The target was a heavy-metal-associated domain-containing protein from Verrucomicrobiota, represented here by a sequence that may be one domain of it. Its site comprised two helical stretches and neighbouring loops, where hydrophobic side chains lay among acidic ones. The binder was a nanobody, numbered sequentially along its chain and not by an antibody scheme.

Target sequence: MMIEIEVYAPGLRAESRLLELRGQMDLIPQVRYKVDTHHELVYFELDEPTEVSMKDVMEVFTNIGLQPRLVGQVPEELV

Starting nanobody: QVQLQESGGGLVQAGGSLRLSCAASGNIDSLIAMGWYRQAPGKEREFVAAISRRGRTNYADSVKGRFTISRDNAKNTVYLQMNSLKPEDTAVYYCASPIPNYWGQGTQVTVSS

All complexes were modelled, and the binding outcomes were predicted from those models, not measured. In the starting complex, the nanobody's framework residues Tyr37 and Phe47, with Ala50 of CDR2 and Pro98 of CDR3, gathered around target Leu27. CDR1 and CDR2 met the target loop containing Pro29 and Gln30, while CDR3 reached the helix bearing Asp56, Glu59 and Val60. Each candidate was made by mutating the best nanobody so far, the incumbent, and was compared with it.

The first candidate, p.Thr57Asp in CDR2, was predicted to leave binding essentially unchanged. Threonine and aspartate both only grazed target Pro29, so the added charge apparently had little to interact with. The starting design remained the incumbent.

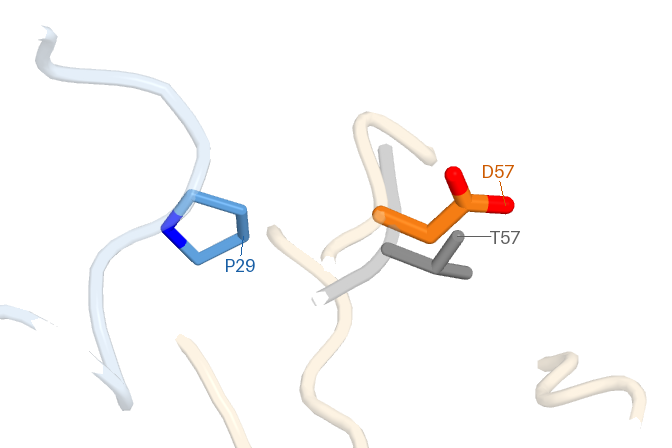
The p.Thr57Asp mutation beside target Pro29, with the old side chain in gray, the new one in orange and the target in blue. Only one of the repeated predictions is pictured each time, with dashes for its possible hydrogen bonds; some don't hold up in repeat predictions, and the text doesn't count them.

The combination p.Ala33Tyr + p.Gly35Ile + p.Arg56Ile + p.Ile99Lys was predicted to impair binding severely, and gave no reliable complex. It enlarged two small CDR1 residues near target Leu27, removed Arg56's salt bridge to target Asp47, and put a charge where Ile99 had rested against the target helix. Their separate effects could not be distinguished.

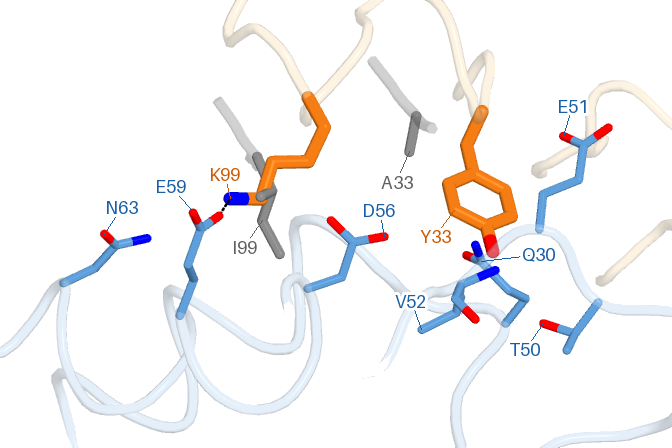
The p.Ile99Lys and p.Ala33Tyr mutations, with target residues including Gln30, Glu51, Asp56 and Glu59.

Taken alone, p.Ala33Tyr also brought a large predicted impairment. Alanine had lightly touched target Leu27, Pro29 and Gln30, whereas the tyrosine variant could not be placed with confidence. The ring was probably too large for this space, and could by itself account for the preceding result.

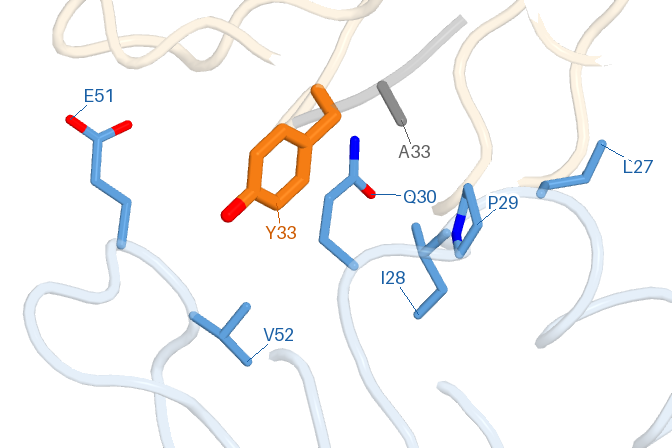
The p.Ala33Tyr mutation near target Leu27 to Gln30, Glu51 and Val52.

With p.Arg54Gly in CDR2, predicted binding stayed about the same. The salt bridge to target Glu48 disappeared, but the glycine backbone hydrogen-bonded to target Glu51, and nanobody Ser52 settled against target Pro29. These gains may have offset the loss, or the bridge may have contributed little. Arg54 was retained.

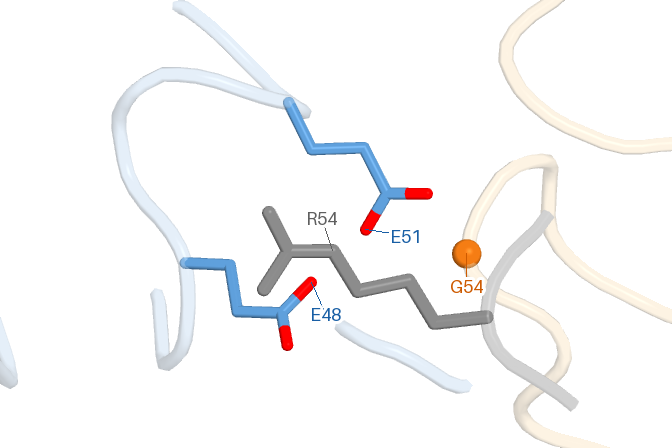
The p.Arg54Gly mutation with target Glu48 and Glu51.

The CDR1 mutation p.Ala33Ile was predicted to impair binding greatly. No dependable arrangement emerged. Although isoleucine might have complemented target Leu27 and Pro29 chemically, its branch close to the backbone probably demanded more room than was available.

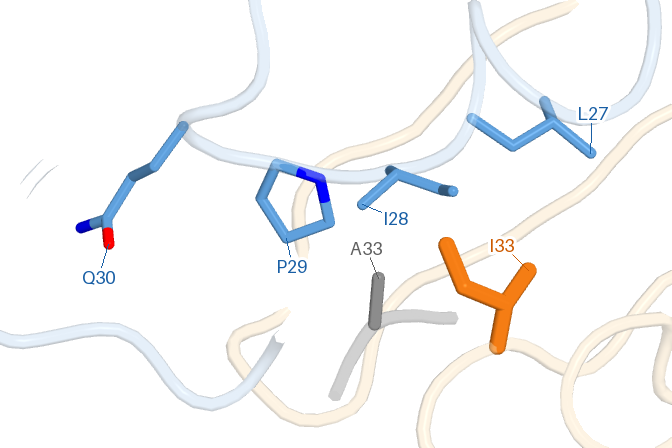
The p.Ala33Ile mutation beside target Leu27, Ile28, Pro29 and Gln30.

For p.Ala33Leu, the prediction was likewise a severe impairment, without a credible complex. Leucine branches one carbon farther out than isoleucine, so their shared outcome implicated bulk more than a particular shape.

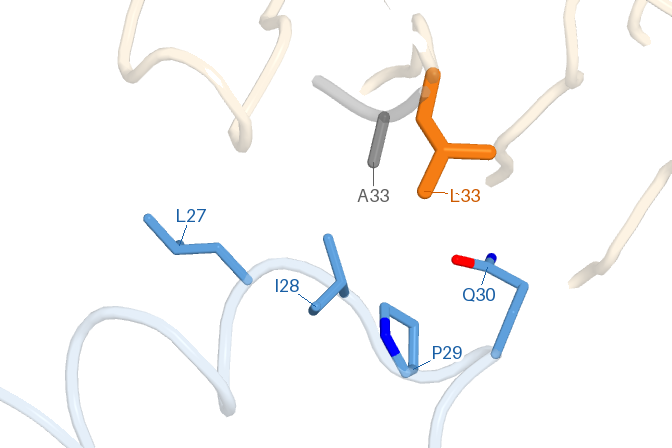
The p.Ala33Leu mutation and target Leu27 to Gln30.

The candidate p.Gly35Ser + p.Ser52Phe + p.Thr57Pro + p.Pro98Ser was predicted to impair binding sharply, and its placement was uncertain. It added volume beside target Leu27 and Gln30, constrained the CDR2 backbone, and removed the proline ring that had lain against target Leu27 and Ile28. Any of these could have contributed.

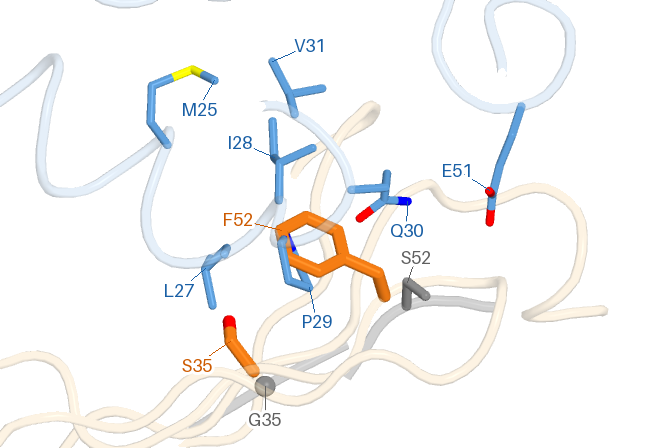
The p.Ser52Phe and p.Gly35Ser mutations, overlaid on the incumbent's pose, with target residues including Leu27, Pro29 and Gln30.

The mutation p.Ala33Ser was predicted to improve binding. Where alanine had merely brushed the target, serine formed a hydrogen bond to the backbone of target Leu27. Its hydroxyl apparently supplied a polar partner while adding little volume. This candidate became the incumbent.

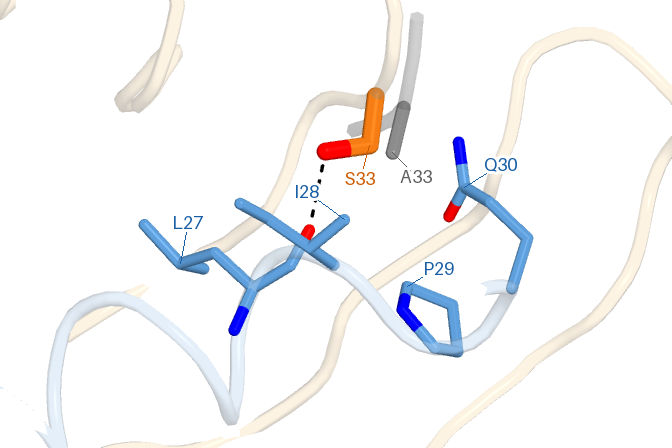
The p.Ala33Ser mutation next to target Leu27, Ile28, Pro29 and Gln30.

At the same position, p.Ser33Arg led to a large predicted impairment. The model no longer supported a definite complex. Arginine can donate hydrogen bonds, but its length probably prevented it from replacing serine against the backbone of target Leu27.

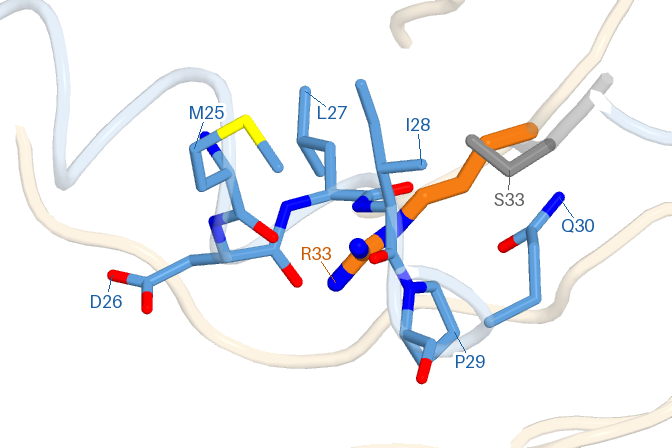
The p.Ser33Arg mutation, superimposed on the incumbent's pose, with target Met25 to Gln30.

The neighbouring mutation p.Ile32Val made no appreciable difference to predicted binding. Valine kept the hydrogen bond from the nanobody backbone to target Gln30, but exchanged contact with target Ile28 and Val52 for contact with Asp56. The position thus tolerated slight shortening, although Ile32 stayed in the incumbent.

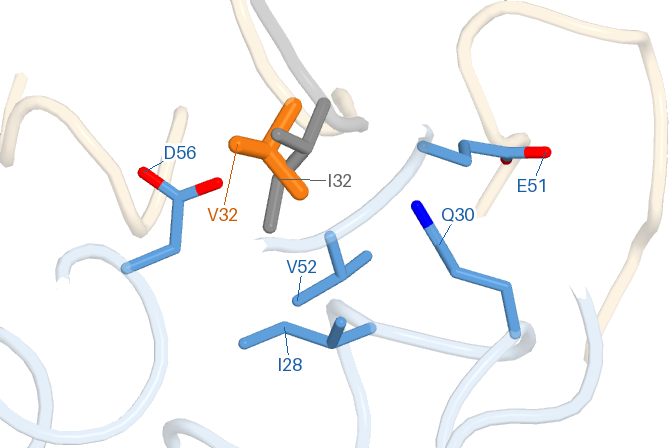
The p.Ile32Val mutation among target Ile28, Gln30, Glu51, Val52 and Asp56.

On its own, p.Gly35Ser was predicted to impair binding severely. Glycine had just reached target Leu27, and with serine no trustworthy complex was obtained. Even a small side chain may have intruded on the space occupied by that leucine, or disturbed the local nanobody backbone.

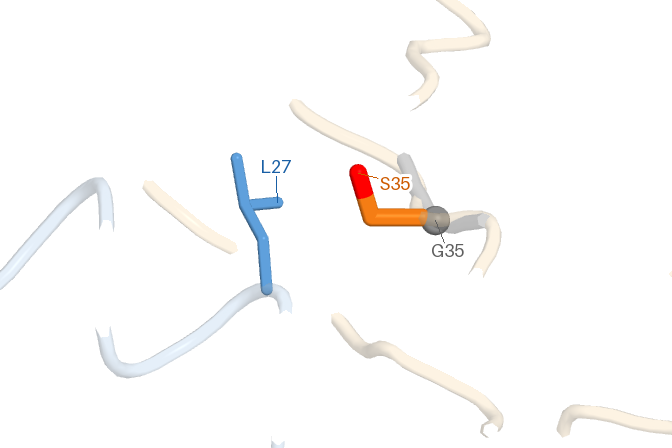
The p.Gly35Ser mutation beside target Leu27.

Together, p.Ile32Val + p.Ser33His + p.Gly35Ala + p.Asn101Pro were predicted to impair binding greatly, leaving the binding mode unresolved. Valine had been tolerated alone. Enlargement at positions 33 and 35 was therefore the more plausible cause, although proline also replaced a CDR3 residue that had contacted target Asn63.

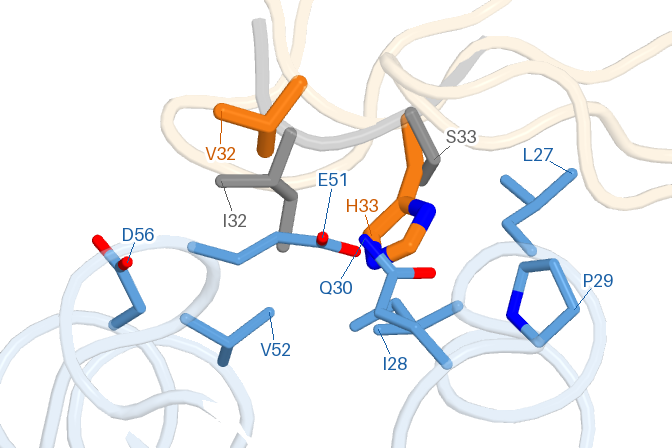
The p.Ile32Val and p.Ser33His mutations, laid over the incumbent's pose, with target residues including Leu27, Ile28, Gln30 and Val52.

For p.Ile32Met + p.Arg54Asn + p.Pro98Gly + p.Asn101Asp, a large impairment was predicted and no convincing complex was found. Nanobody Arg54 had formed salt bridges with target Glu48 and Glu51, while Pro98 had contacted target Leu27 and Ile28 and hydrogen-bonded through its backbone to Asn63. Glycine would remove both the ring and its rigidity, but no single mutation could be held responsible.

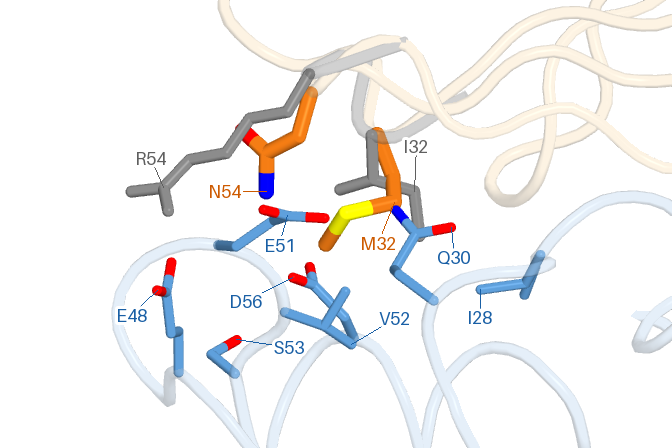
The p.Ile32Met and p.Arg54Asn mutations on the incumbent's pose, with target residues including Ile28, Glu48, Glu51 and Val52.

In CDR3, p.Ile99Val was predicted to improve binding. Valine stayed against target Asp56 and Glu59 but gave up isoleucine's contacts with target Ile28 and Val60, while nanobody Ile32 gained contact with Asp56. The shorter side chain may have let the loops seat more comfortably, though the contacts alone did not explain the gain. The new incumbent carried Ser33 and Val99.

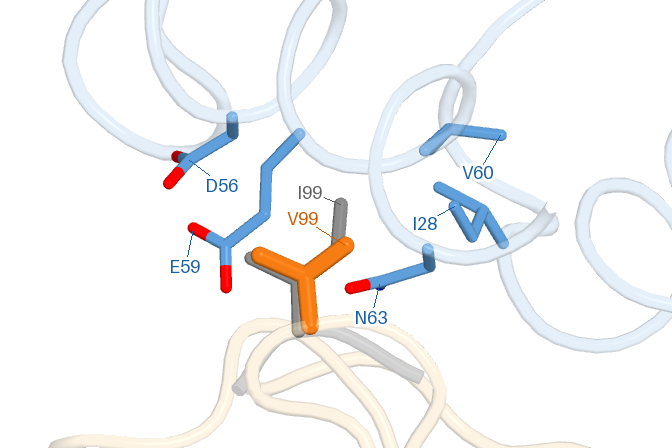
The p.Ile99Val mutation with target Ile28, Asp56, Glu59, Val60 and Asn63.

Predicted binding was little altered by p.Asp29Leu in CDR1. Neither side chain made persistent contact with the target, which probably explained why exchanging a charge for a hydrophobic group mattered so little. The incumbent was unchanged.

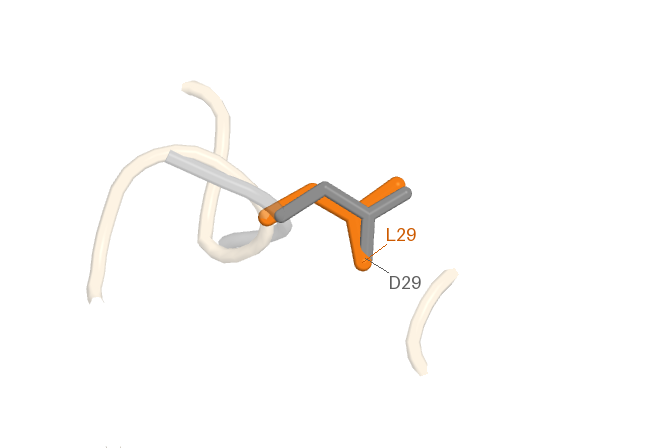
The p.Asp29Leu mutation, with no target residue near enough to be drawn.

The set p.Ser52His + p.Asn58Ile + p.Pro100Leu + p.Asn101Gly was predicted to impair binding markedly, with no well-defined complex. In the incumbent, Ser52 had hydrogen-bonded to target Glu51 and Asn58 to the backbone of target Asp26. Histidine added bulk, isoleucine lacked a hydrogen-bonding side chain, and the other mutations could have loosened CDR3 near target Glu59 and Asn63. These explanations remained unseparated.

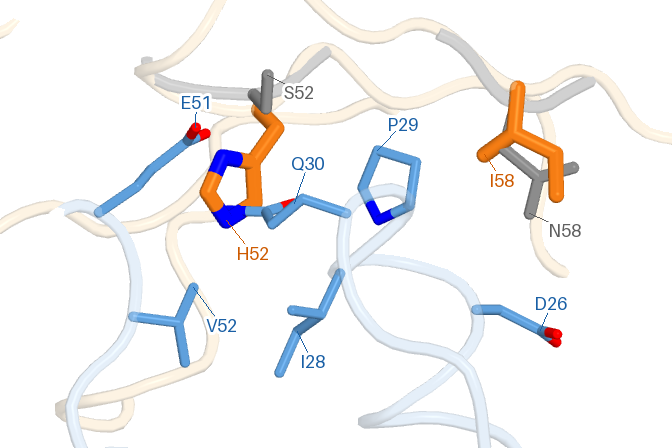
The p.Ser52His and p.Asn58Ile mutations, overlaid on the incumbent's pose, with target residues including Asp26, Pro29, Gln30 and Glu51.

The mutation p.Ser33Gly was predicted to impair binding, though less drastically than the bulky replacements had. Glycine lost the hydrogen bond and only skimmed target Leu27. New contacts of nanobody Asn58 with target Pro29, and of Val99 with target Val60, did not compensate. Smallness thus seemed to preserve the fit, while the hydroxyl provided an additional benefit.

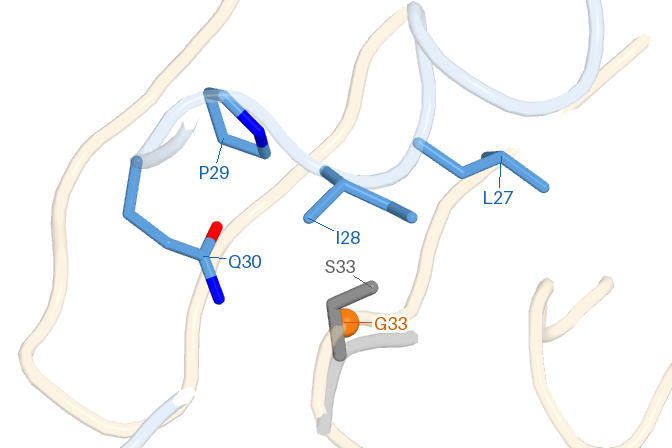
The p.Ser33Gly mutation alongside target Leu27 to Gln30.

The candidate p.Asp29Leu + p.Leu31Phe + p.Ser52Gly + p.Asn101Tyr was predicted to improve binding. Nanobody positions 29 and 31 remained without steady target contacts. Tyr101 kept the contact with target Asn63 and extended to Gln24, plausibly through its larger ring. Gly52 surrendered the hydrogen bond to target Glu51 and approached that region only lightly, while nanobody Asn58 gained contact with target Pro29 and Arg56 lost contact with target Gln30. The gain may have arisen at position 101 or from a resettled CDR2, but neither was tested alone. The whole set was carried forward.

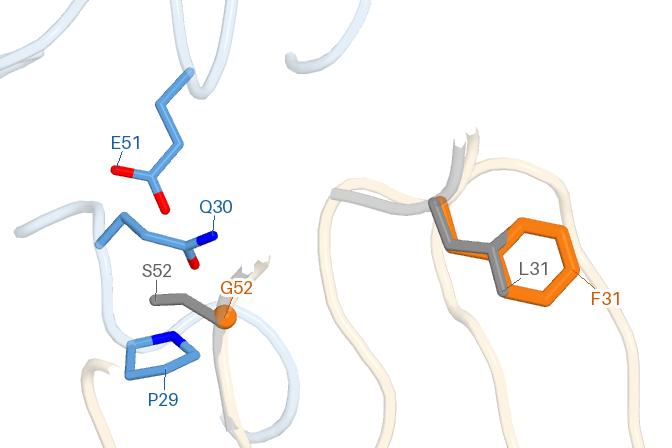
The p.Ser52Gly and p.Leu31Phe mutations, with target Pro29, Gln30 and Glu51.

The best design overall was therefore p.Asp29Leu + p.Leu31Phe + p.Ala33Ser + p.Ser52Gly + p.Ile99Val + p.Asn101Tyr. It was predicted to bind far better than the starting nanobody, with a confidently modelled interface.

Final nanobody: QVQLQESGGGLVQAGGSLRLSCAASGNILSFISMGWYRQAPGKEREFVAAIGRRGRTNYADSVKGRFTISRDNAKNTVYLQMNSLKPEDTAVYYCASPVPYYWGQGTQVTVSS

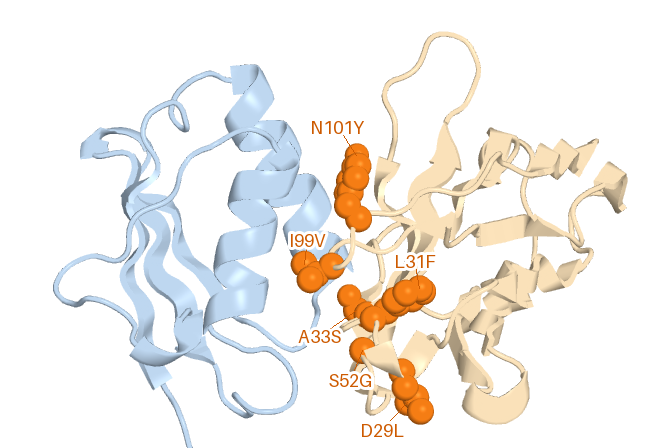
The whole final complex, with the target in pale blue, the nanobody in pale orange and side chains differing from the start as orange spheres.

The predictions favoured a binder fitted closely around target Leu27. Nanobody Tyr37, Phe47, Ala50 and Pro98 supplied aromatic and aliphatic surfaces for that leucine, while Tyr37, Asn58 and Ser33 hydrogen-bonded to the target backbone at Gly23, Asp26 and Leu27, respectively. Of these, only position 33 was varied alone, and it favoured a small hydrogen-bonding side chain. Position 35 was best left as glycine.

Around this centre, the models favoured isoleucine or valine at nanobody position 32, whose backbone bonded to target Gln30, and valine over isoleucine at position 99, facing target Asp56 and Glu59. Gly52 and Tyr101 were supported only as part of a combination. Charge changes at nanobody positions 29, 54 and 57 had little predicted effect. The changes to avoid were bulk at position 33, loss of its hydroxyl, and even a small side chain at position 35.